# Fitting a nanobody to a Rap1a domain protein

The starting design is a 121-residue nanobody that sits against helices and loops of its target, a Rap1a immunity protein domain-containing protein from Comamonadaceae. All structures and shifts in binding here come from computation, not experiment.

Target sequence: MRFAMKIICTAAIAACSVAHSADSAGKYYHGGGVGSVECPEFVNSISQAKTYGFGTPGYVNAMHGYTMFVSGFQSAYNMLTPNTCEIFPAVSSNQALSWVENYCRKNPLAKFATGVAALAMSLHSQRLQSCPR

Starting nanobody: QVQLVESGGGLVQAGGSLRLSCAASGYTSSDYNEGWFRQAPGKEREGVAAMLGDGRSTLYADSVKGRFTISRDKGKNTVYLQMDSLKPEDTATYYCAAKSTRSISLSGIHWGQGTQVTVSS

Backbone model:
Amino acid sequence: MRFAMKIICTAAIAACSVAHSADSAGKYYHGGGVGSVECPEFVNSISQAKTYGFGTPGYVNAMHGYTMFVSGFQSAYNMLTPNTCEIFPAVSSNQALSWVENYCRKNPLAKFATGVAALAMSLHSQRLQSCPR
Amino acid sequence: QVQLVESGGGLVQAGGSLRLSCAASGYTSSDYNEGWFRQAPGKEREGVAAMLGDGRSTLYADSVKGRFTISRDKGKNTVYLQMDSLKPEDTATYYCAAKSTRSISLSGIHWGQGTQVTVSS
């Protein structure tokens, strides 16, 4: 392969190093925002939001930060992960939040961001690799 | 060093109650979230209940909601799991767990050694 393919392979190797993701010991800082919200708080928030009814101002306001986090994570994942057009091609924001809610109930000491990352890892092999023209 | 020591497990008849205790040391409770997990033979360890360090937010597994209550005595540095209306399927080794809440916290859960709960029919 010519120079460009070696760069892509190097980027893929770097992505494998980034797939270990944290520092060499597996450690990293959380970025803050709703991504650092603890699973019990997230589950309480989405449970309360459901009592307002879908589409109501109460629901939208309660979930806004979480949907923005998912969208930001999605954009970053798509931009930085090799051969990735879309990590969530068949998953709406509401489906992502529901998946993370279930994750949090099973992993109650986790953070919301950990749940979003777990969702992405679970869908990686099924991702849209090439964008439509 | 964070240390967690569970007690209060045992054999109980279905419909009965037990209270598990977790003596915690080596950290400030406001800096840690605490929880209970359980593992039955041949199954993966699962979350049962958790409580944020401020004590205001709790989370329960669907299978234990309404039957189990997590609580804390800050004066004794002790976390409790009150288990009511016990069922044979609650039979497991129960583990106390703690995890730092700080924004620079590293991943990782501190585990106790576990206490056996056996519910007979």

Numbering runs sequentially along each chain, not by an antibody scheme, and residues are the binder's unless assigned to the target.

N33 in CDR1 hydrogen-bonds to target E38, while L52 and L59 in CDR2 cover target P40. F37, A50 and the CDR3 residues K99 and I109 gather around target P108 and L109. From the framework, G47 makes a backbone hydrogen bond with target K106, and D62 forms a salt bridge with target R105. Each variant is compared with the reference, the best design so far.

## The CDR3 loop

I104 rests against target Y29. Is I104→Y positive, negative or null for affinity?

Strongly positive, the prediction says, and this variant becomes the reference. Y104 lies against target H30, S36 and K111, with a backbone hydrogen bond to target T114. T101 gains a backbone hydrogen bond to target K111, and L106 reaches target A110. The broad ring probably seats the loop better, although K99 now lies near the like charge of target K111.

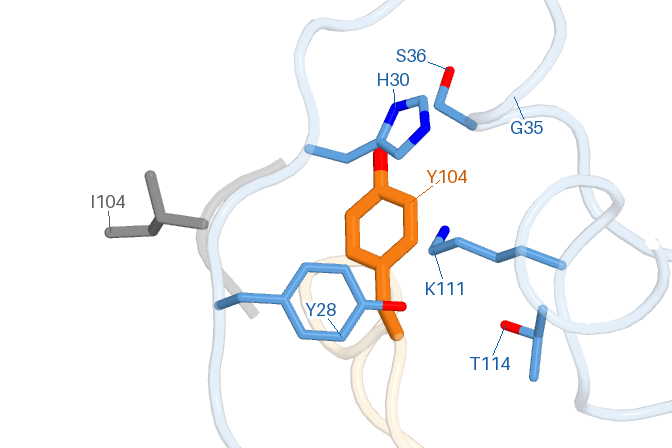
I104→Y near target H30, S36, K111 and T114, with the old binder laid onto the new pose, the old side chain gray, the new one orange and target residues blue. In every panel, a dashed line is a polar contact in that particular model; the description keeps to bonds found in a majority of the models.

T101 now has that backbone bond to target K111. Should T101→R be avoided?

Yes, predicted binding drops. The bond survives, but arginine brings a long, positive side chain near a lysine, which may be the cost. K65 also comes close to target R105, another pairing of like charges.

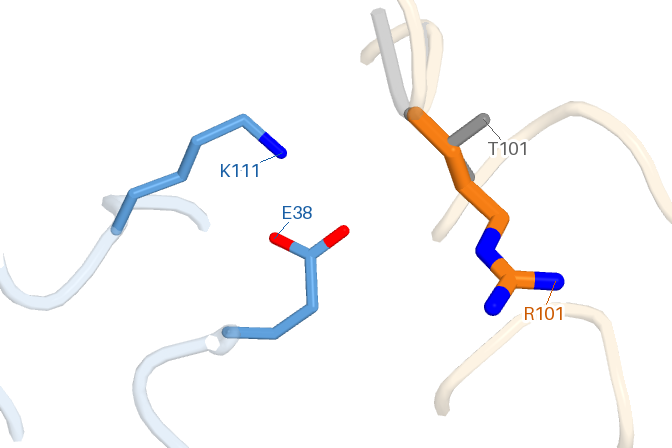
T101→R with target E38 and K111.

S105 has no steady contact with the target. Is S105→P expected to enhance or reduce affinity?

It is expected to reduce it sharply. P105 only grazes target Y29, while Y104 loses target S36 and K111, and K99 loses its hydrogen bond to the backbone of target L109. Proline restricts the backbone and probably distorts the loop, so even a position without contacts can matter.

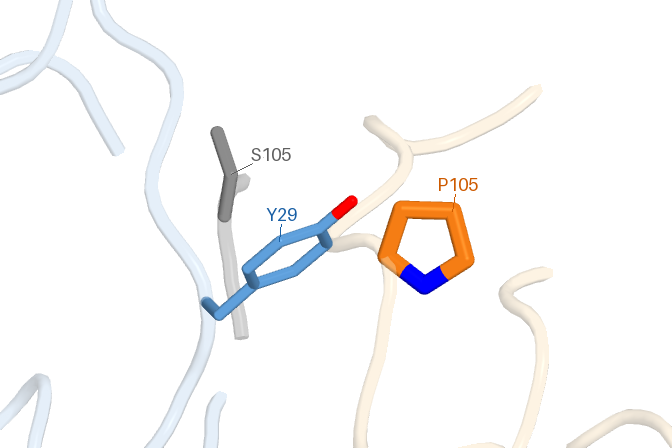
S105→P near target Y29, with the old binder laid onto the new pose.

## CDR2 and CDR3 together

L52 lies against target E38, P40 and E41, and A97 brushes target L109. Y104 holds its patch around target H30, and L106 touches target A110. Does a variant with L52→M, A97→L, Y104→Q and L106→E keep, gain or lose binding?

It is likely to lose a great deal. The model cannot place it reliably, so there are no new contacts to read. Removing the ring at 104 is a plausible cause, but the four changes cannot be separated.

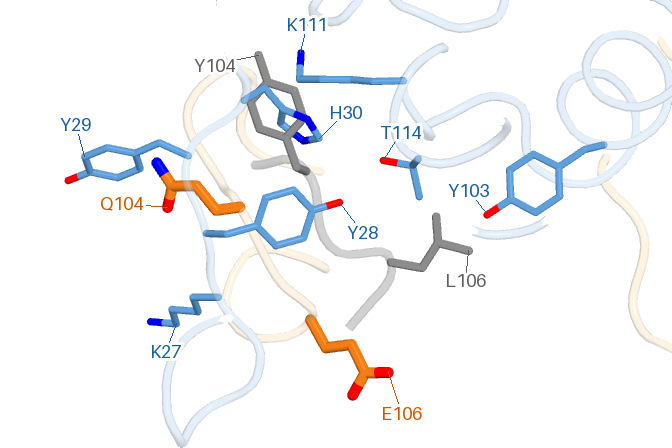
Y104→Q and L106→E near target Y28, H30, K111 and T114.

R56 forms a salt bridge with target E41, and L59 covers target P40, V43 and P108. K99 bonds to the backbone of target L109, and L106 meets target A110. Which binds more tightly, the reference or a variant with R56→Y, L59→Y, K99→M and L106→Y?

The reference, by a wide predicted margin. No trustworthy pose emerges for the variant. Methionine cannot supply lysine's side-chain hydrogen bond and tyrosine cannot replace the salt bridge, though neither loss is tested alone.

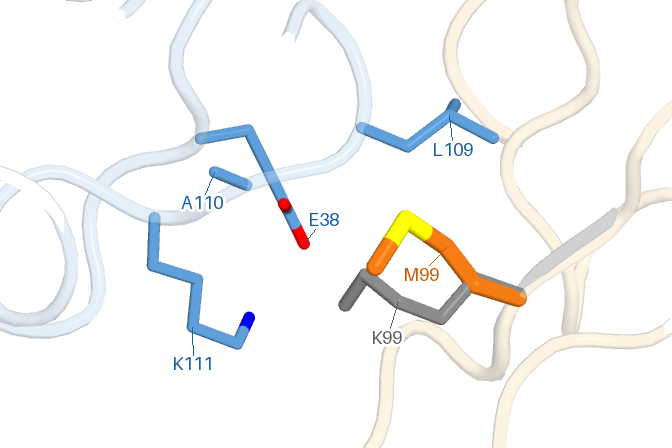
K99→M near target E38, L109, A110 and K111, with the variant laid onto the earlier design's pose.

G53 and G108 make no lasting contact. S57 touches target P40 and hydrogen-bonds to target N44, and T101 has its backbone bond to target K111. How do G53→S, S57→Y, T101→S and G108→D together rate for affinity?

Positive, most likely, and all four carry forward into the new reference. Y57 spreads over target P40, E41 and N44, D108 forms a salt bridge with target K27, and L59 adds target C39. S101 keeps the backbone bond, while S53 still has no steady partner. Wider coverage of the helix and the new charge pair may both help, but the credit belongs to the set.

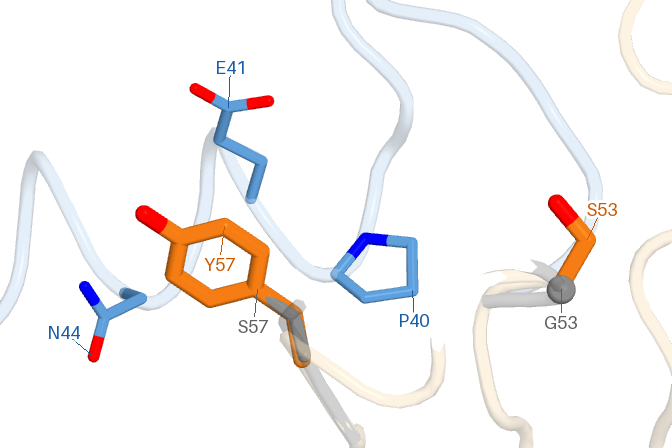
S57→Y and G53→S with target P40, E41 and N44.

S107 has no regular partner on the target. Should S107→E be avoided?

Not necessarily; it is predicted to be neutral, and the reference stays. E107 forms a salt bridge with target R2. A charge pair near the end of a chain may be too exposed or mobile to add much.

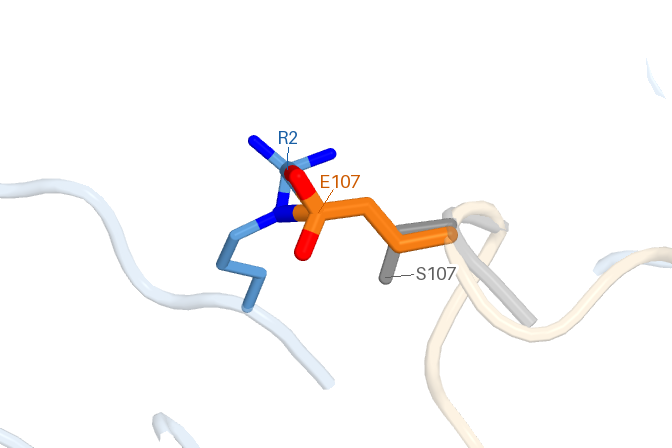
S107→E with target R2.

L52 covers target E38 and P40, T58 grazes target P40, S103 grazes target K111, and D108 pairs with target K27. Are L52→F, T58→S, S103→E and D108→L together expected to enhance or reduce affinity?

They are expected to reduce it greatly. F52 keeps target E38 but loses P40, S58 loses its contact, and E103 only skims target K27 and K111. L108 lies against target K27 without a salt bridge, and Y104 adds target Y28. Poorer coverage of the proline may contribute, though no single cause is established.

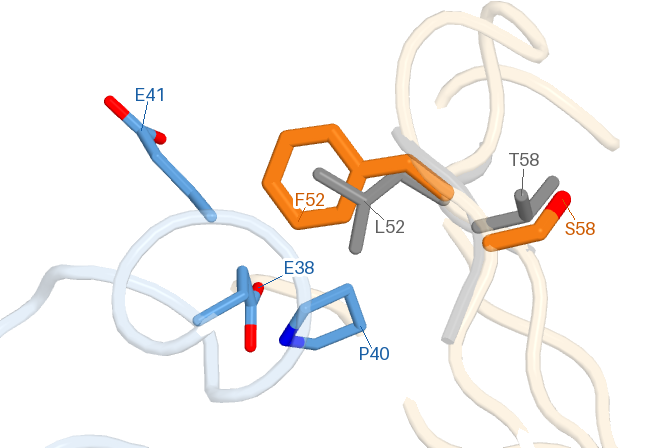
L52→F and T58→S with target E38, P40 and E41.

N33 hydrogen-bonds to target E38, and Y57 covers target P40, E41 and N44. K99 and S101 bond to target L109 and K111, respectively. Would a variant with N33→W, Y57→N, K99→M and S101→Q keep, gain or lose binding?

A heavy loss is predicted, and its placement is uncertain. Tryptophan may crowd the site beside target E38, while the other changes remove a ring and a hydrogen-bond donor. Any of these could matter.

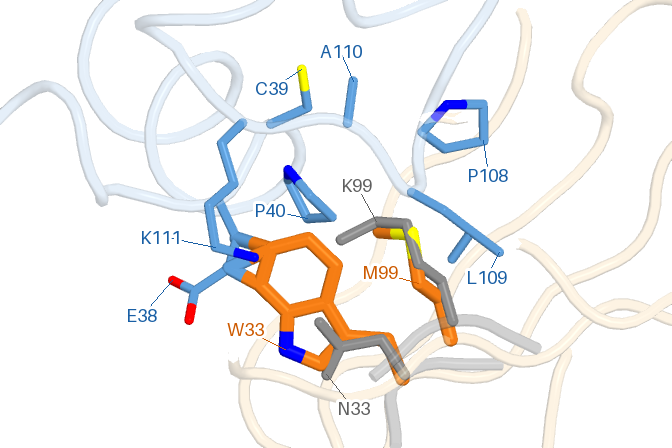
N33→W and K99→M near target E38, P108, L109 and K111.

## Individual side chains around the site

S101 makes a backbone hydrogen bond to target K111. Which binds more tightly, the S101→A variant or the reference?

Neither; they look equivalent in the model, so serine stays. A101 makes the same bond, suggesting that the hydroxyl is dispensable. Given the arginine result, a small, uncharged residue seems to suit this position.

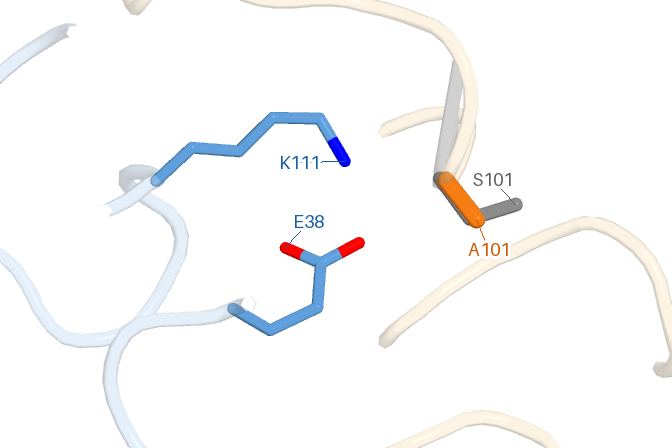
S101→A with target E38 and K111.

D108 forms a salt bridge with target K27. Is D108→E positive, negative or null for affinity?

Null, most likely, and aspartate is retained. E108 has no steady contact, so that particular bridge appears to contribute little, although the negative charge could still help at a distance.

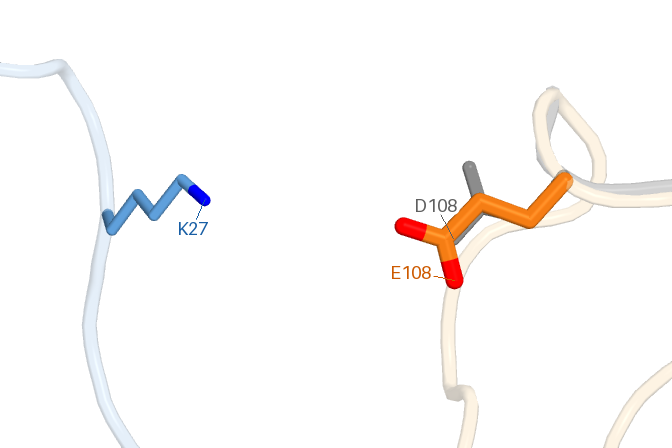
D108→E with target K27.

T58 only brushes target P40. Should T58→I be avoided?

Not necessarily; computed binding is about the same, and the reference stands. I58 touches the proline just as lightly, so its extra hydrophobic surface probably goes unused.

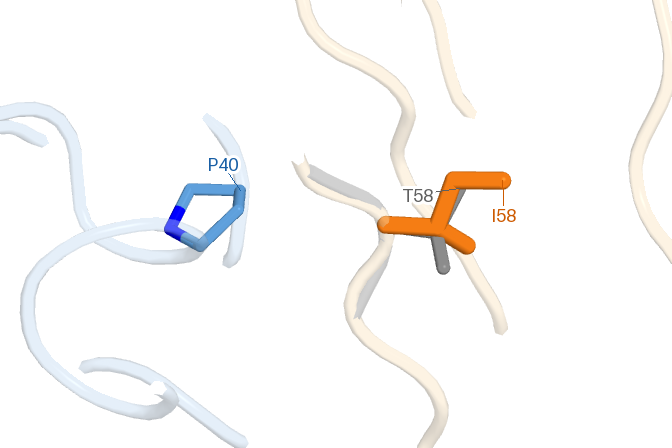
T58→I with target P40.

L59 lies against target C39, P40, V43, R105 and P108. Is L59→A expected to enhance or reduce affinity?

It is expected to do neither, and leucine stays. A59 retains only target P40, but T58 and Y60 gain backbone hydrogen bonds to target N44 and R105, respectively. The smaller side chain may let the strand settle closer, offsetting the lost packing.

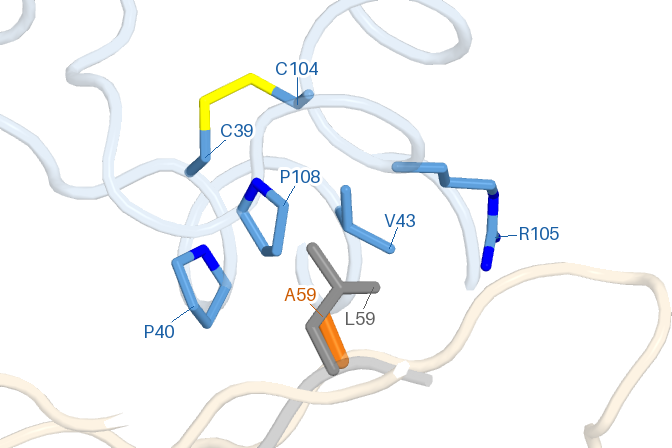
L59→A with target C39, P40, V43, R105 and P108.

## Contacts with the target's L109 loop and P40 helix

The binder's G35 and A97 lightly touch target L109, as T58 does target P40 and S103 does target K111. Does a variant with G35→R, T58→A, A97→K and S103→R keep, gain or lose binding?

It is likely to lose much of it, and no dependable pose is found. Three small residues become long and positive, beside a hydrophobic leucine or a lysine. Crowding, buried charge and repulsion are all possible explanations.

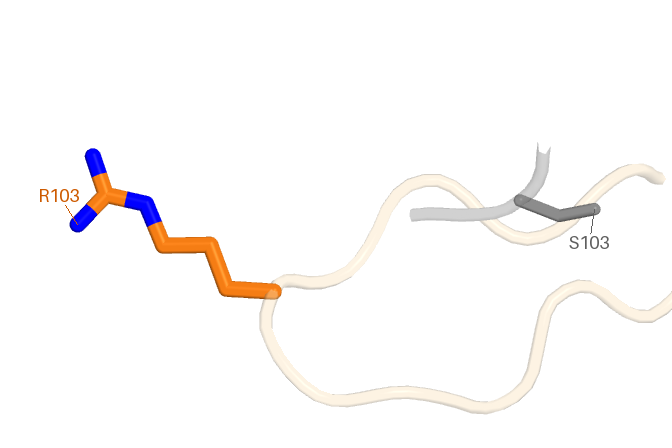
S103→R, with the variant laid onto the earlier design's pose and no target residue close enough to draw.

A50 sits against target P108, and A98 grazes target L109. L52 covers target E38 and P40, and Y57 covers target P40, E41 and N44. Which binds more tightly, the reference or a variant with A50→G, L52→F, Y57→N and A98→Y?

The reference is predicted to bind far more tightly. G50 and N57 keep only faint contacts, Y98 has no steady partner, and F52 retains both of leucine's partners. Thinner packing on the two target prolines is a reasonable but unproven explanation.

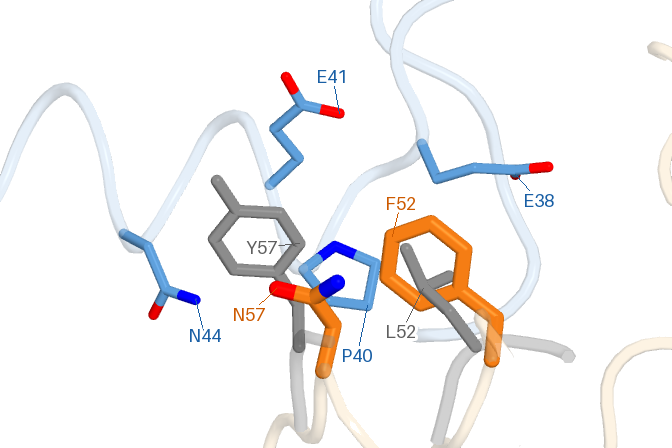
L52→F and Y57→N with target E38, P40, E41 and N44.

Y104 lies against target H30, S36, K111 and A113, with a backbone hydrogen bond to target T114. Is Y104→F positive, negative or null for affinity?

Null, most likely, so tyrosine stays. F104 preserves all these contacts, suggesting that the ring matters and its hydroxyl does not.

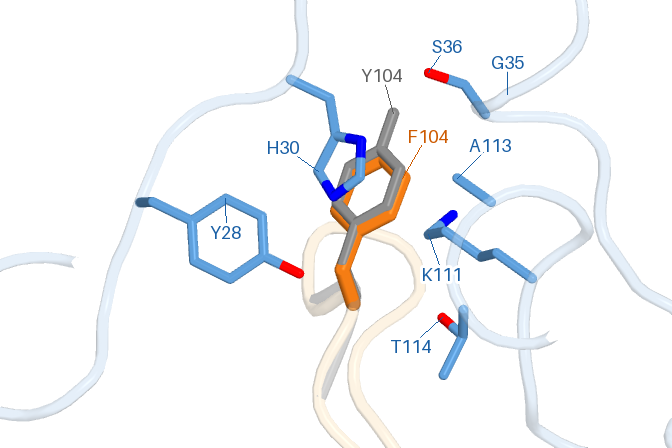
Y104→F with target H30, S36, K111, A113 and T114.

## What the target favors

The best design carries G53→S, S57→Y, T101→S, I104→Y and G108→D. It has a confidently modelled interface and is predicted to bind far better than the start.

Final nanobody: QVQLVESGGGLVQAGGSLRLSCAASGYTSSDYNEGWFRQAPGKEREGVAAMLSDGRYTLYADSVKGRFTISRDKGKNTVYLQMDSLKPEDTATYYCAAKSSRSYSLSDIHWGQGTQVTVSS

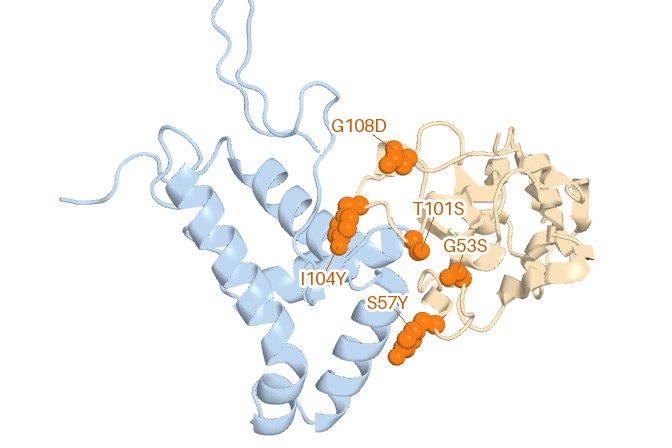
The whole final complex, with the target pale blue, the binder pale orange and side chains that differ from the start as orange spheres.

The predictions most clearly favor an aromatic ring at binder position 104, tyrosine or phenylalanine, against target H30, S36 and K111. They also favor a small, uncharged residue at 101, whose backbone bonds to target K111.

The best design covers target P40 with L52, Y57 and L59, and target P108 and L109 with F37, A50 and I109. It keeps polar links from N33, G47, D62 and K99. Apart from L59, which tolerates alanine, these positions are changed only in groups or not at all, so keeping them is the cautious choice. Position 58 accepts isoleucine, and individual salt bridges from 107 or 108 seem to add little.

The predictions argue against proline at 105 and arginine at 101. Less decisively, they discourage giving up the ring at 57, replacing K99 with methionine, or putting bulky, charged side chains beside target L109.